The starting design is an antibody Fv set against a mostly helical patch of the putative Se/S carrier protein-like domain-containing protein from Oscillospiraceae. All structures here are modeled, so every effect on binding is a prediction rather than a measurement.

Target: MERPMILVSSITYALKGRDLLLSYRISSFVERIPHLSKQTGCGYALYVPKKTDEAETILKEAGIRVLGREKRASTI

Starting design: VH: QVQLEQSGAEVKKPGSSVKVSCKASGPNFSRSFISWVRQAPGQGLEWMGRIIPVLDMANYAQKFQGRVTFTADKSTATSYMELRSLKSEDTAVYYCARRDPPKGSFGMDVWGLGTTVTVSS VL: DIVMTQSPLSLPVIPGEPASISCRSSQSLLDSKGNNLLDWYLQKPGQSPQLLIYLASNRASGVPDRFSGSGSGTDFTLTISRVEAEDVGVYYCLQATYTPPYTFGGGTKLEIK

Structure prediction before any mutation:
């Protein structure tokens, strides 16, 4: 099963994005994405299991830079 | 029911600073988009920028970049606009306005009554 | 910055007659979901601005149905089907795309003949 991920530009914006989405009662989880950046080999995303499209809109409206979407296989 | 209460009128000299407050009553201050809009005498509305308190993030119109600072205090539900290096052209009424995106309203649906700032030499 | 151009600058009307105000943007205001990110505001004499229309065509709560918004992309119109004396004031459009700054139009003063 694939997990909808919203890619963001930094850990700071991932944490802020999670807090913002929670204020809208949308659950999300910060995840590190391996091999996304040449500098560190990783990036950051919000796993948003429900209302993913709504969440992306909320993040964009707030000025949190969304780098794109990705689906990842379940780890459990 | 949300209301925005602004601080009182101010008279300032050129070169000084002003700090205007905007206190929200009612829910959802922290997730709201708080904009600051000014209106010079006989002129139209000018958007200065906005702050989102939960993110502690502000965006400023280019004209004000470097001269204005927005802050927010979530514990008192109050936003502040500080404008520095005042000039006579900064004489205006300064409004705060709120937008709460998840309600299906994307506009600034609540406005303060405005704060008159007069800059005179 | 996106430039917003309103016309006319002044609009004298007779109560009971229709009025129409134009707003044009220098760039498309459509988002990727097909929404037009354009608001209309009224500032009555001596008052703060009030929201009339959001997303180009949606009336804000409590706004009479004689107010309607239309248009898409770069050209937008606010229509008042029958002007009442209480409608006097200055009307502003605002673009509020996701990338600040937001920008107001120059305003249209509606007044009774």
């Amino acid at each position: 099963m694939e997990r909808p991920m919203i890619l963001v530009s930094s850990i700071t914006y991932a944490l802020k994005g999670r807090d913002l989405l929670l204020s809208y009662r949308i659950s999300s989880f910060v995840e590190r994405i391996p091999h996304l950046s040449k500098q560190t080999g990783c990036g950051y995303a919000l796993y948003v299991p429900k209302k993913t499209d709504e969440a992306e809109t909320i993040l964009k409206e707030a000025g949190i830079r969304v780098l794109g979407r990705e689906k990842r296989a379940s780890t459990i | 029911q949300v209301q925005l209460e602004q601080s009182g009128a101010e008279v300032k000299k050129p070169g000084s600073s002003v700090k205007v407050s905007c206190k929200a009553s009612g829910p959802n201050f922290s997730r709201s988009f708080i904009s600051w809009v000014r209106q010079a005498p006989g002129q139209g509305l000018e958007w200065m920028g906005r702050i989102i308190p939960v993110l502690d993030m502000a965006n400023y119109a280019q004209k004000f970049q470097g001269r204005v600072t927005f802050t927010a205090d979530k514990s008192t539900a109050t936003s502040y606009m500080e404008l520095r290096s005042l000039k006579s052209e900064d004489t205006a009424v300064y409004y705060c306005a709120r937008r709460d995106p998840p309600k299906g309203s994307f506009g600034m649906d609540v406005w303060g009554l405005g704060t008159t700032v007069t800059v005179s030499s | 910055d996106i430039v917003m151009t309103q016309s006319p600058l002044s609009l004298p009307v007779i109560p009971g007659e229709p009025a129409s105000i134009s707003c044009r943007s220098s760039q498309s205001l459509l988002d990727s979901k097909g929404n037009n990110l354009l608001d209309w505001y009224l500032q009555k004499p001596g008052q703060s601005p009030q929201l009339l229309i959001y997303l180009a065509s949606n009336r804000a709560s409590g706004v009479p149905d004689r107010f309607s918004g239309s248009g898409s992309g770069t050209d937008f119109t606010l229509t008042i089907s029958r002007v009442e004396a209480e409608d006097v004031g200055v009307y502003y459009c605002l673009q509020a795309t996701y990338t600040p700054p937001y920008t107001f139009g120059g305003g249209t003063k509606l007044e009774i003949k």

Numbering runs sequentially along each chain. Binder residues are marked heavy or light, and all others belong to the target. Heavy Arg99 forms a salt bridge with Glu61, heavy Arg50 hydrogen-bonds to that glutamate's backbone, and heavy Phe33 and light Tyr98 rest against it. Heavy Ile52 meets Ala62, heavy Val54 and heavy Leu55 cover Leu20, and heavy Arg31 and heavy Pro102 touch Tyr24.

Candidate 1 changes heavy arginine 31 to leucine. The arginine lies against Ser23 and Tyr24 and hydrogen-bonds to the Ser23 backbone. What the edit does is reduce predicted binding. No reliable pose emerges, but leucine's inability to make that bond is a plausible cause.

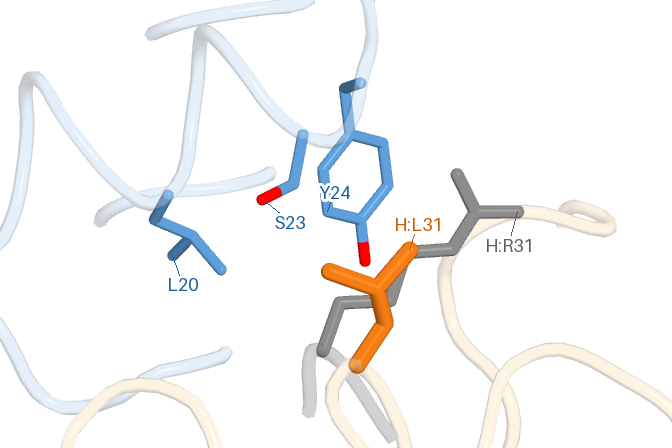
Heavy arginine 31 to leucine, with the old side chain gray, the new one orange, and target Leu20, Ser23 and Tyr24 blue. Here and below, any dashes link polar atoms that lie close in one sampled model; a bond that most other predictions lack is treated as absent in the text.

Candidate 2 changes heavy proline 102 to glutamine, at a contact with Tyr24. The modeled hold is neither appreciably tighter nor looser. Glutamine adds hydrogen bonds to Glu54 and the Tyr24 backbone, which may only repay the cost of shedding water.

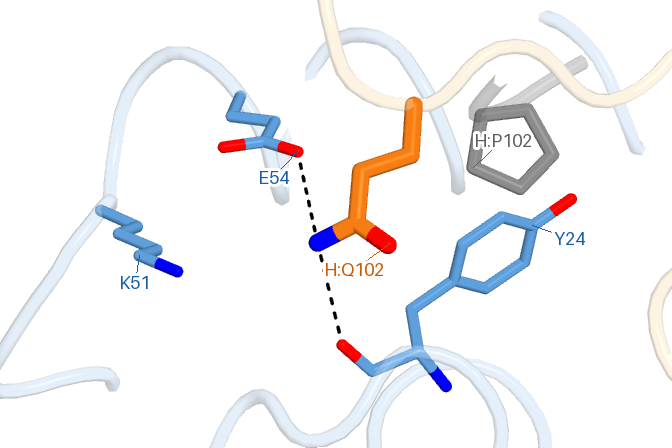
Heavy proline 102 to glutamine, with target Tyr24, Lys51 and Glu54.

Candidate 3 takes the same Tyr24 contact and changes heavy proline 102 to serine. With serine, the binder is predicted to hold about as firmly. It still touches Tyr24, perhaps sufficiently, although heavy Leu55 loses its backbone hydrogen bond to Lys16.

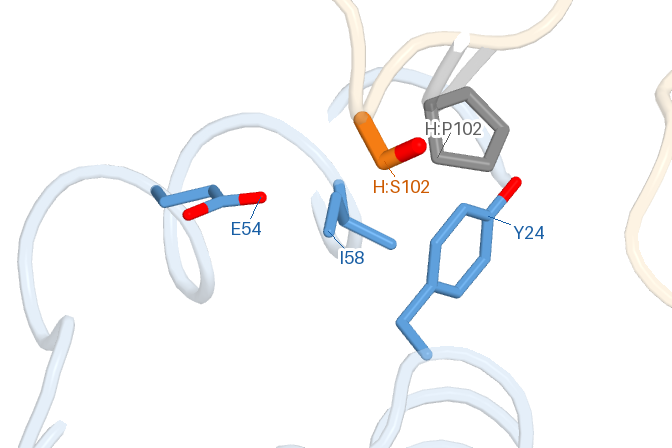
Heavy proline 102 to serine, with target Tyr24, Glu54 and Ile58.

Candidate 4 combines heavy leucine 55 to aspartate, heavy proline 102 to phenylalanine and light lysine 33 to aspartate. The leucine contacts Lys16, Leu20 and Ile64, the proline meets Tyr24, and the lysine grazes Asp53 and Thr57. All told, this variant is expected to bind more weakly. Its placement is uncertain. A charge beside hydrophobic Leu20 could be costly, but no edit is isolated.

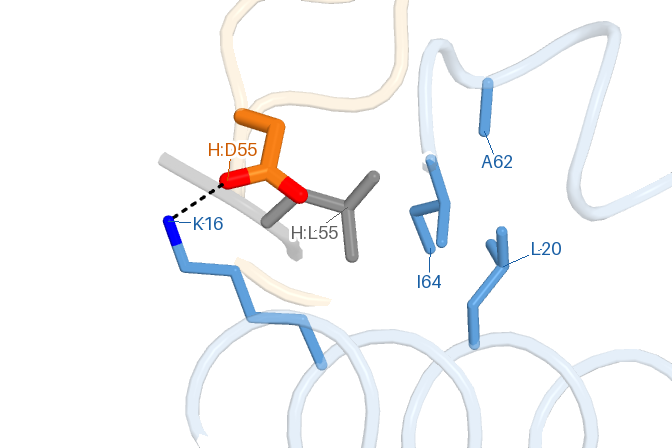
Heavy leucine 55 to aspartate, with target Lys16, Leu20, Ala62 and Ile64.

Candidate 5 changes heavy proline 102 to isoleucine, again beside Tyr24. This seems not to matter for predicted binding. Isoleucine reaches both Tyr24 and Glu54, and the position appears tolerant of quite different side chains.

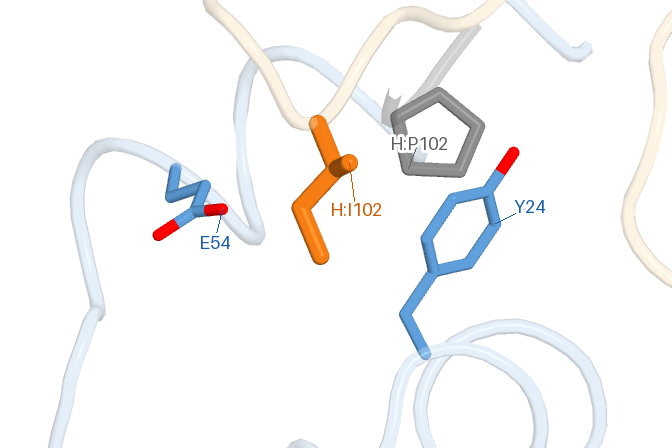
Heavy proline 102 to isoleucine, with target Tyr24 and Glu54.

Candidate 6 changes light lysine 33 to phenylalanine, where the lysine skims Asp53 and Thr57. Were the binder to adopt it, the expected result would be essentially unchanged binding. The ring meets Asp53 and Glu56, acidic partners that probably offer little hydrophobic reward.

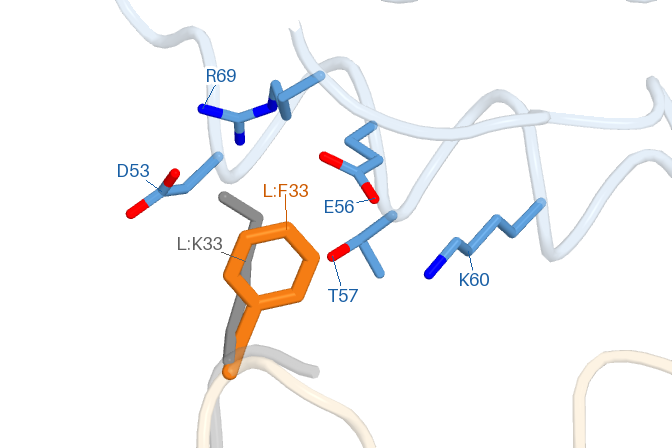
Light lysine 33 to phenylalanine, with the old binder overlaid on the new pose near target Asp53, Glu56 and Thr57.

Candidate 7 combines heavy arginine 31 to tyrosine, heavy aspartate 56 to arginine and light tyrosine 98 to leucine. Heavy Arg31 engages Ser23 and Tyr24, heavy Asp56 has no lasting contact, and light Tyr98 meets Glu61. What these edits do is lower predicted binding. Without a dependable pose, the loss cannot be traced to particular contacts.

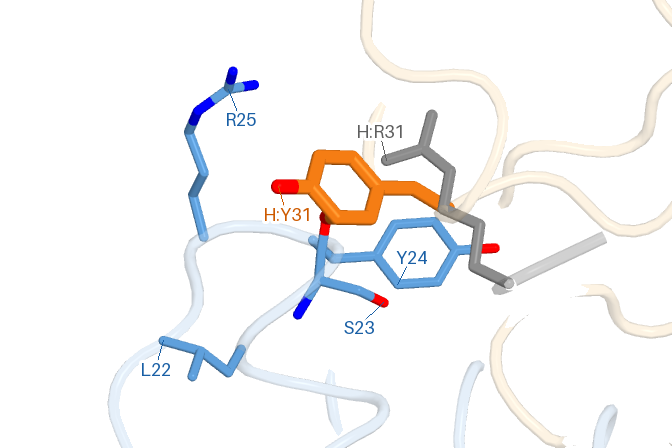
Heavy arginine 31 to tyrosine, with target Leu22, Ser23, Tyr24 and Arg25.

Candidate 8 changes heavy leucine 55 to isoleucine. The leucine sits against Lys16, Leu20 and Ile64, its backbone hydrogen-bonded to Lys16. The effect on the modeled hold: much tighter, and this replaces the starting design as the running best. Isoleucine keeps the Lys16 and Leu20 interactions but leaves Ile64. The contacts do not explain the gain, though branching nearer the backbone may steady the loop.

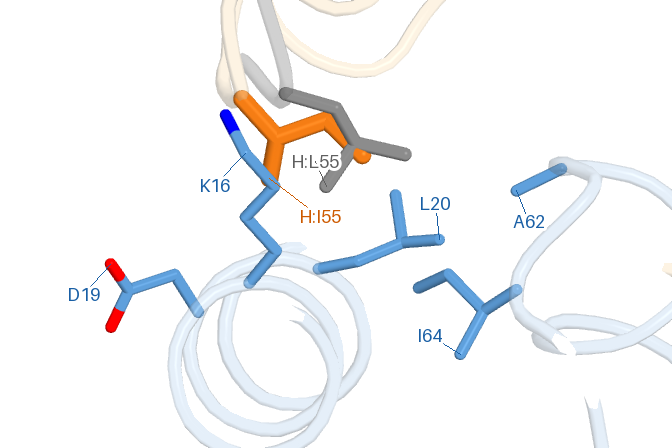
Heavy leucine 55 to isoleucine, with target Lys16, Asp19, Leu20 and Ile64.

Candidate 9 changes heavy arginine 99 to lysine, at the salt bridge with Glu61. With lysine, the binder is predicted to hold more firmly, and the edit joins the running best. The bridge survives, and light Lys33 gains another with Glu56. The shorter side chain may let the partners settle more favorably.

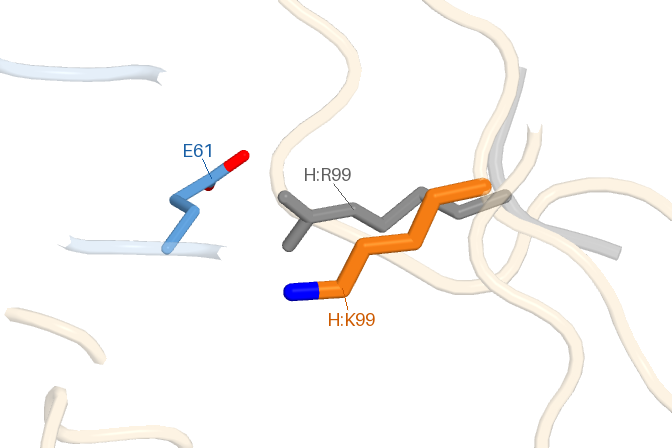
Heavy arginine 99 to lysine, with target Glu61.

Candidate 10 applies heavy arginine 31 to leucine to this running best, where the arginine contacts and hydrogen-bonds to both Ser23 and Tyr24. Overall, the variant binds far more weakly in the model. Leucine preserves the packing and the bond from its own backbone to Tyr24, but the bond to the Ser23 backbone disappears, and heavy Pro101 leaves Tyr24. Packing alone apparently cannot replace arginine's polar tip.

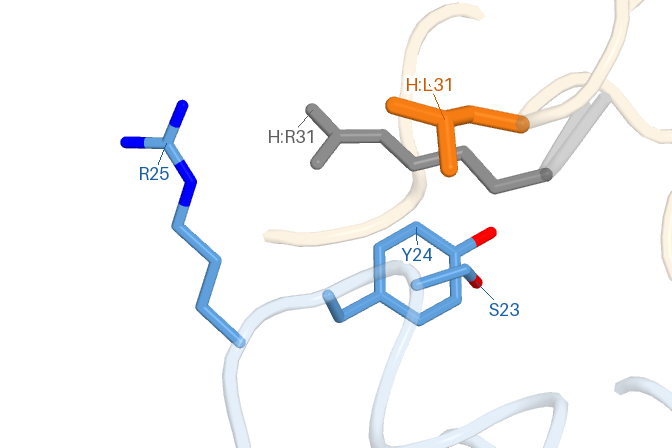
Heavy arginine 31 to leucine, with target Ser23, Tyr24 and Arg25.

Candidate 11 combines heavy arginine 50 to serine, heavy methionine 57 to tryptophan and light tyrosine 98 to glutamate. The arginine bonds to the Glu61 backbone and touches Ala62, the methionine meets Tyr13 and Gly63, and the tyrosine covers Lys60 and Glu61. The set seems to hurt predicted binding badly. Serine falls out of contact, although tryptophan bonds to the Ala62 backbone and glutamate pairs with Lys60. Losing arginine's bond or placing an acid near Glu61 may outweigh those additions.

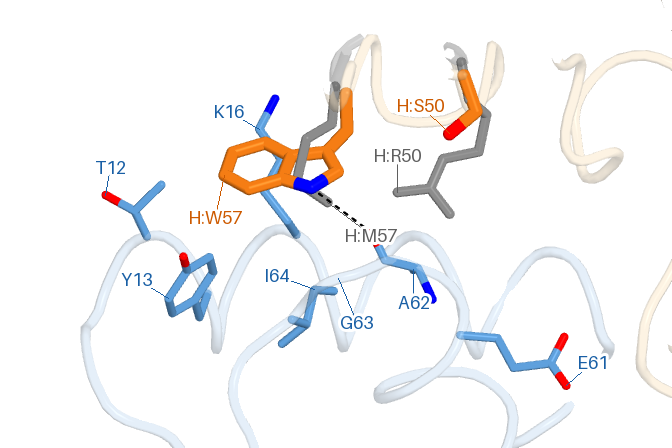
Heavy methionine 57 to tryptophan and heavy arginine 50 to serine, with target Tyr13, Lys16, Glu61 and Ala62.

Candidate 12 combines heavy isoleucine 55 to leucine, heavy lysine 103 to proline and heavy aspartate 109 to glycine. Only the isoleucine has steady contacts, here with Lys16, Asp19 and Leu20. Were the binder to take these on, it would suffer a large predicted loss of binding. Leucine misses Asp19, and heavy Arg50 slips off Ala62. Candidate 8 makes the reversion a likely contributor.

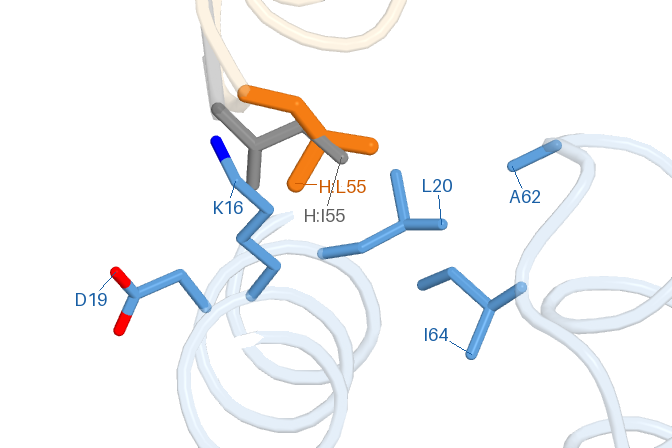
Heavy isoleucine 55 to leucine, with target Lys16, Asp19 and Leu20.

Candidate 13 combines heavy aspartate 100 to leucine, heavy lysine 103 to proline and heavy glycine 104 to phenylalanine. None of the old residues consistently touches the target. What the trio does is boost predicted binding, and all three enter the running best. Leucine brushes Tyr24, proline meets Glu54, and phenylalanine lies against both. Heavy Pro101 gains Ile58, while heavy Pro102 leaves Tyr24 and light Lys33 loses its salt bridge. Broader packing may explain the gain, though no single edit can be credited.

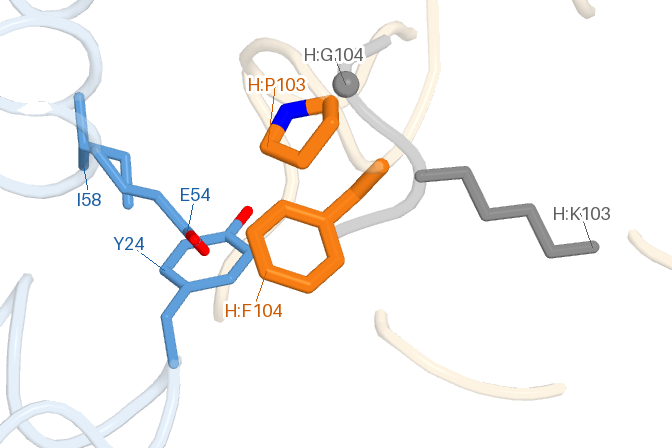
Heavy glycine 104 to phenylalanine and heavy lysine 103 to proline, with target Tyr24, Glu54 and Ile58.

Candidate 14 changes heavy proline 101 to valine, where the ring touches Tyr24, Ile58 and Glu61. The computed hold is looser. Valine keeps those partners and adds a backbone hydrogen bond to Tyr24, but heavy Pro102 loses Glu61, heavy Phe104 loses Glu54, and heavy Arg31 nears the like-charged Arg25. Proline probably shapes the loop for its neighbors.

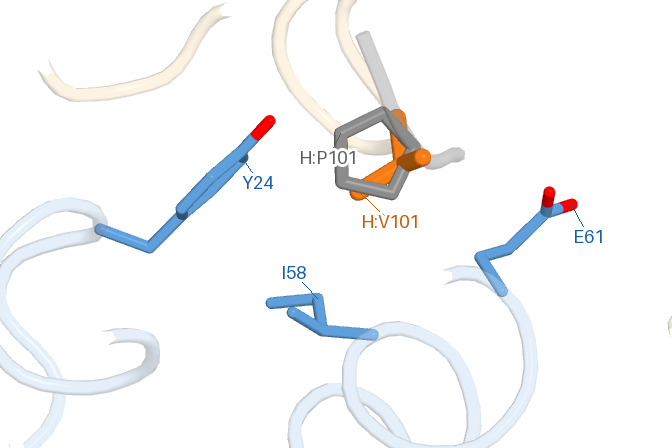
Heavy proline 101 to valine, with target Tyr24, Ile58 and Glu61.

Candidate 15 changes heavy serine 32 to valine, at a glancing contact with Tyr24. With valine, the binder is expected to hold less firmly. Valine has no stable target contact, and heavy Leu100 settles onto Tyr24, so the contacts leave the loss unexplained.

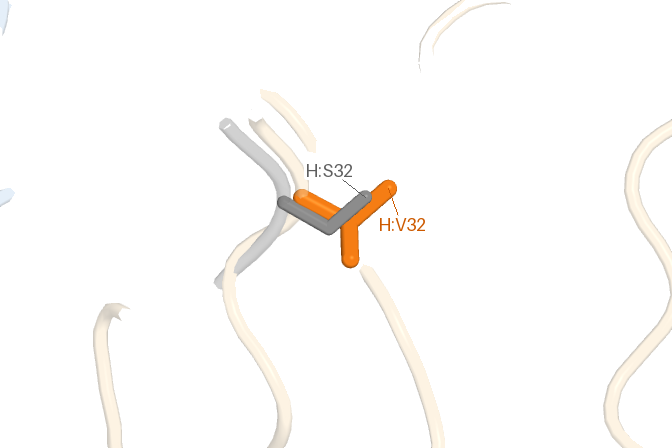
Heavy serine 32 to valine, with no target residue close enough to draw.

Candidate 16 combines heavy arginine 31 to lysine, heavy aspartate 56 to isoleucine and heavy lysine 99 to tyrosine. The old residues respectively bond to Ser23 and Tyr24, graze Lys16, and pair with Glu61. All told, predicted binding is far weaker. Isoleucine still only grazes Lys16, while the Ser23 hydrogen bond and Glu61 salt bridge vanish. Either loss could contribute.

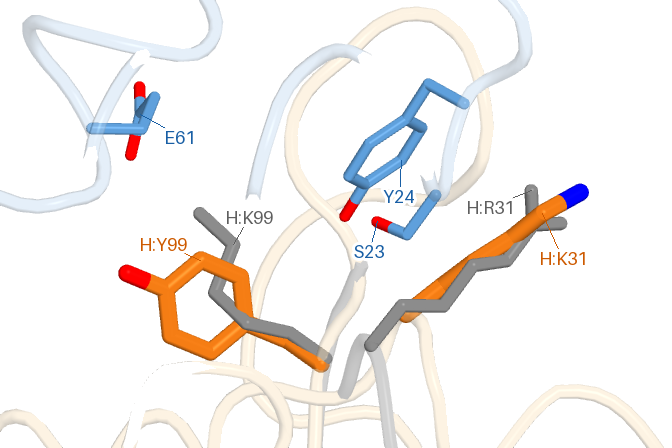
Heavy arginine 31 to lysine and heavy lysine 99 to tyrosine, with target Ser23, Tyr24 and Glu61.

Candidate 17 changes light proline 100 to leucine, at a position without sustained target contact. The edit seems to make little difference to modeled binding, probably because leucine also stays clear of the target.

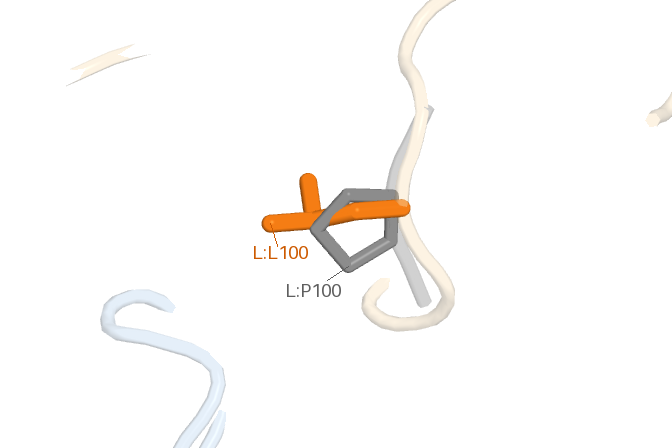
Light proline 100 to leucine, with no target residue near enough to show.

Candidate 18 changes heavy methionine 57 to phenylalanine, where the methionine now touches Lys16 and Ala62. Were the binder to accept it, predicted binding would stay about level. The ring keeps Lys16 and trades Ala62 for Tyr13, apparently an even exchange.

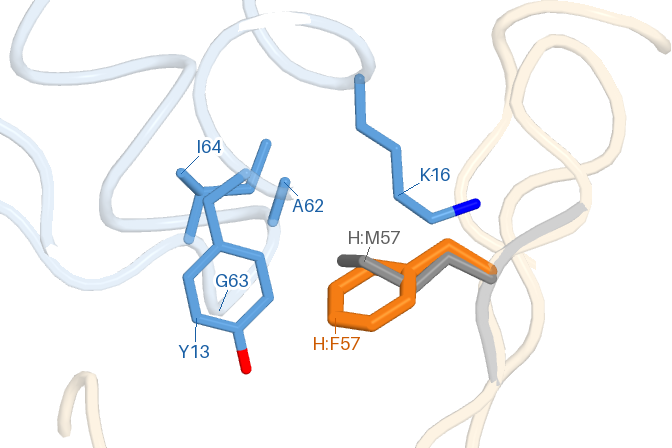
Heavy methionine 57 to phenylalanine, with target Tyr13, Lys16 and Ala62.

The overall best is candidate 13, which has a confidently modeled interface and is predicted to bind far better than the start. It carries five heavy-chain edits: leucine 55 to isoleucine, arginine 99 to lysine, aspartate 100 to leucine, lysine 103 to proline and glycine 104 to phenylalanine.

Final design: VH: QVQLEQSGAEVKKPGSSVKVSCKASGPNFSRSFISWVRQAPGQGLEWMGRIIPVIDMANYAQKFQGRVTFTADKSTATSYMELRSLKSEDTAVYYCARKLPPPFSFGMDVWGLGTTVTVSS VL: DIVMTQSPLSLPVIPGEPASISCRSSQSLLDSKGNNLLDWYLQKPGQSPQLLIYLASNRASGVPDRFSGSGSGTDFTLTISRVEAEDVGVYYCLQATYTPPYTFGGGTKLEIK

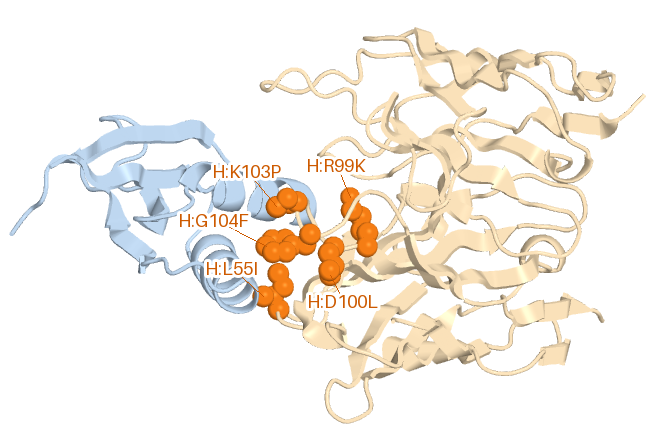
The whole final complex, with the target pale blue, the binder pale orange, and side chains that differ from the start as orange spheres.

For this target, the predictions favor a positive charge facing Glu61, with lysine preferred to arginine at heavy 99, and an arginine at heavy 31 to reach the Ser23 backbone. They favor hydrophobic isoleucine at heavy 55 against Lys16 and Leu20, and proline at heavy 101. Heavy Leu100, heavy Pro103 and heavy Phe104 are favored as a nonpolar group around Tyr24 and Glu54. Heavy Arg50 and light Tyr98 look worth keeping beside Glu61, though that evidence comes from combined edits.

The predictions discourage leucine at heavy 31, valine at heavy 32 or heavy 101, and combinations that strip Glu61 of its partners. The single edits tried at heavy 57, heavy 102 and light 33 bring no clear predicted benefit, even when they make new contacts.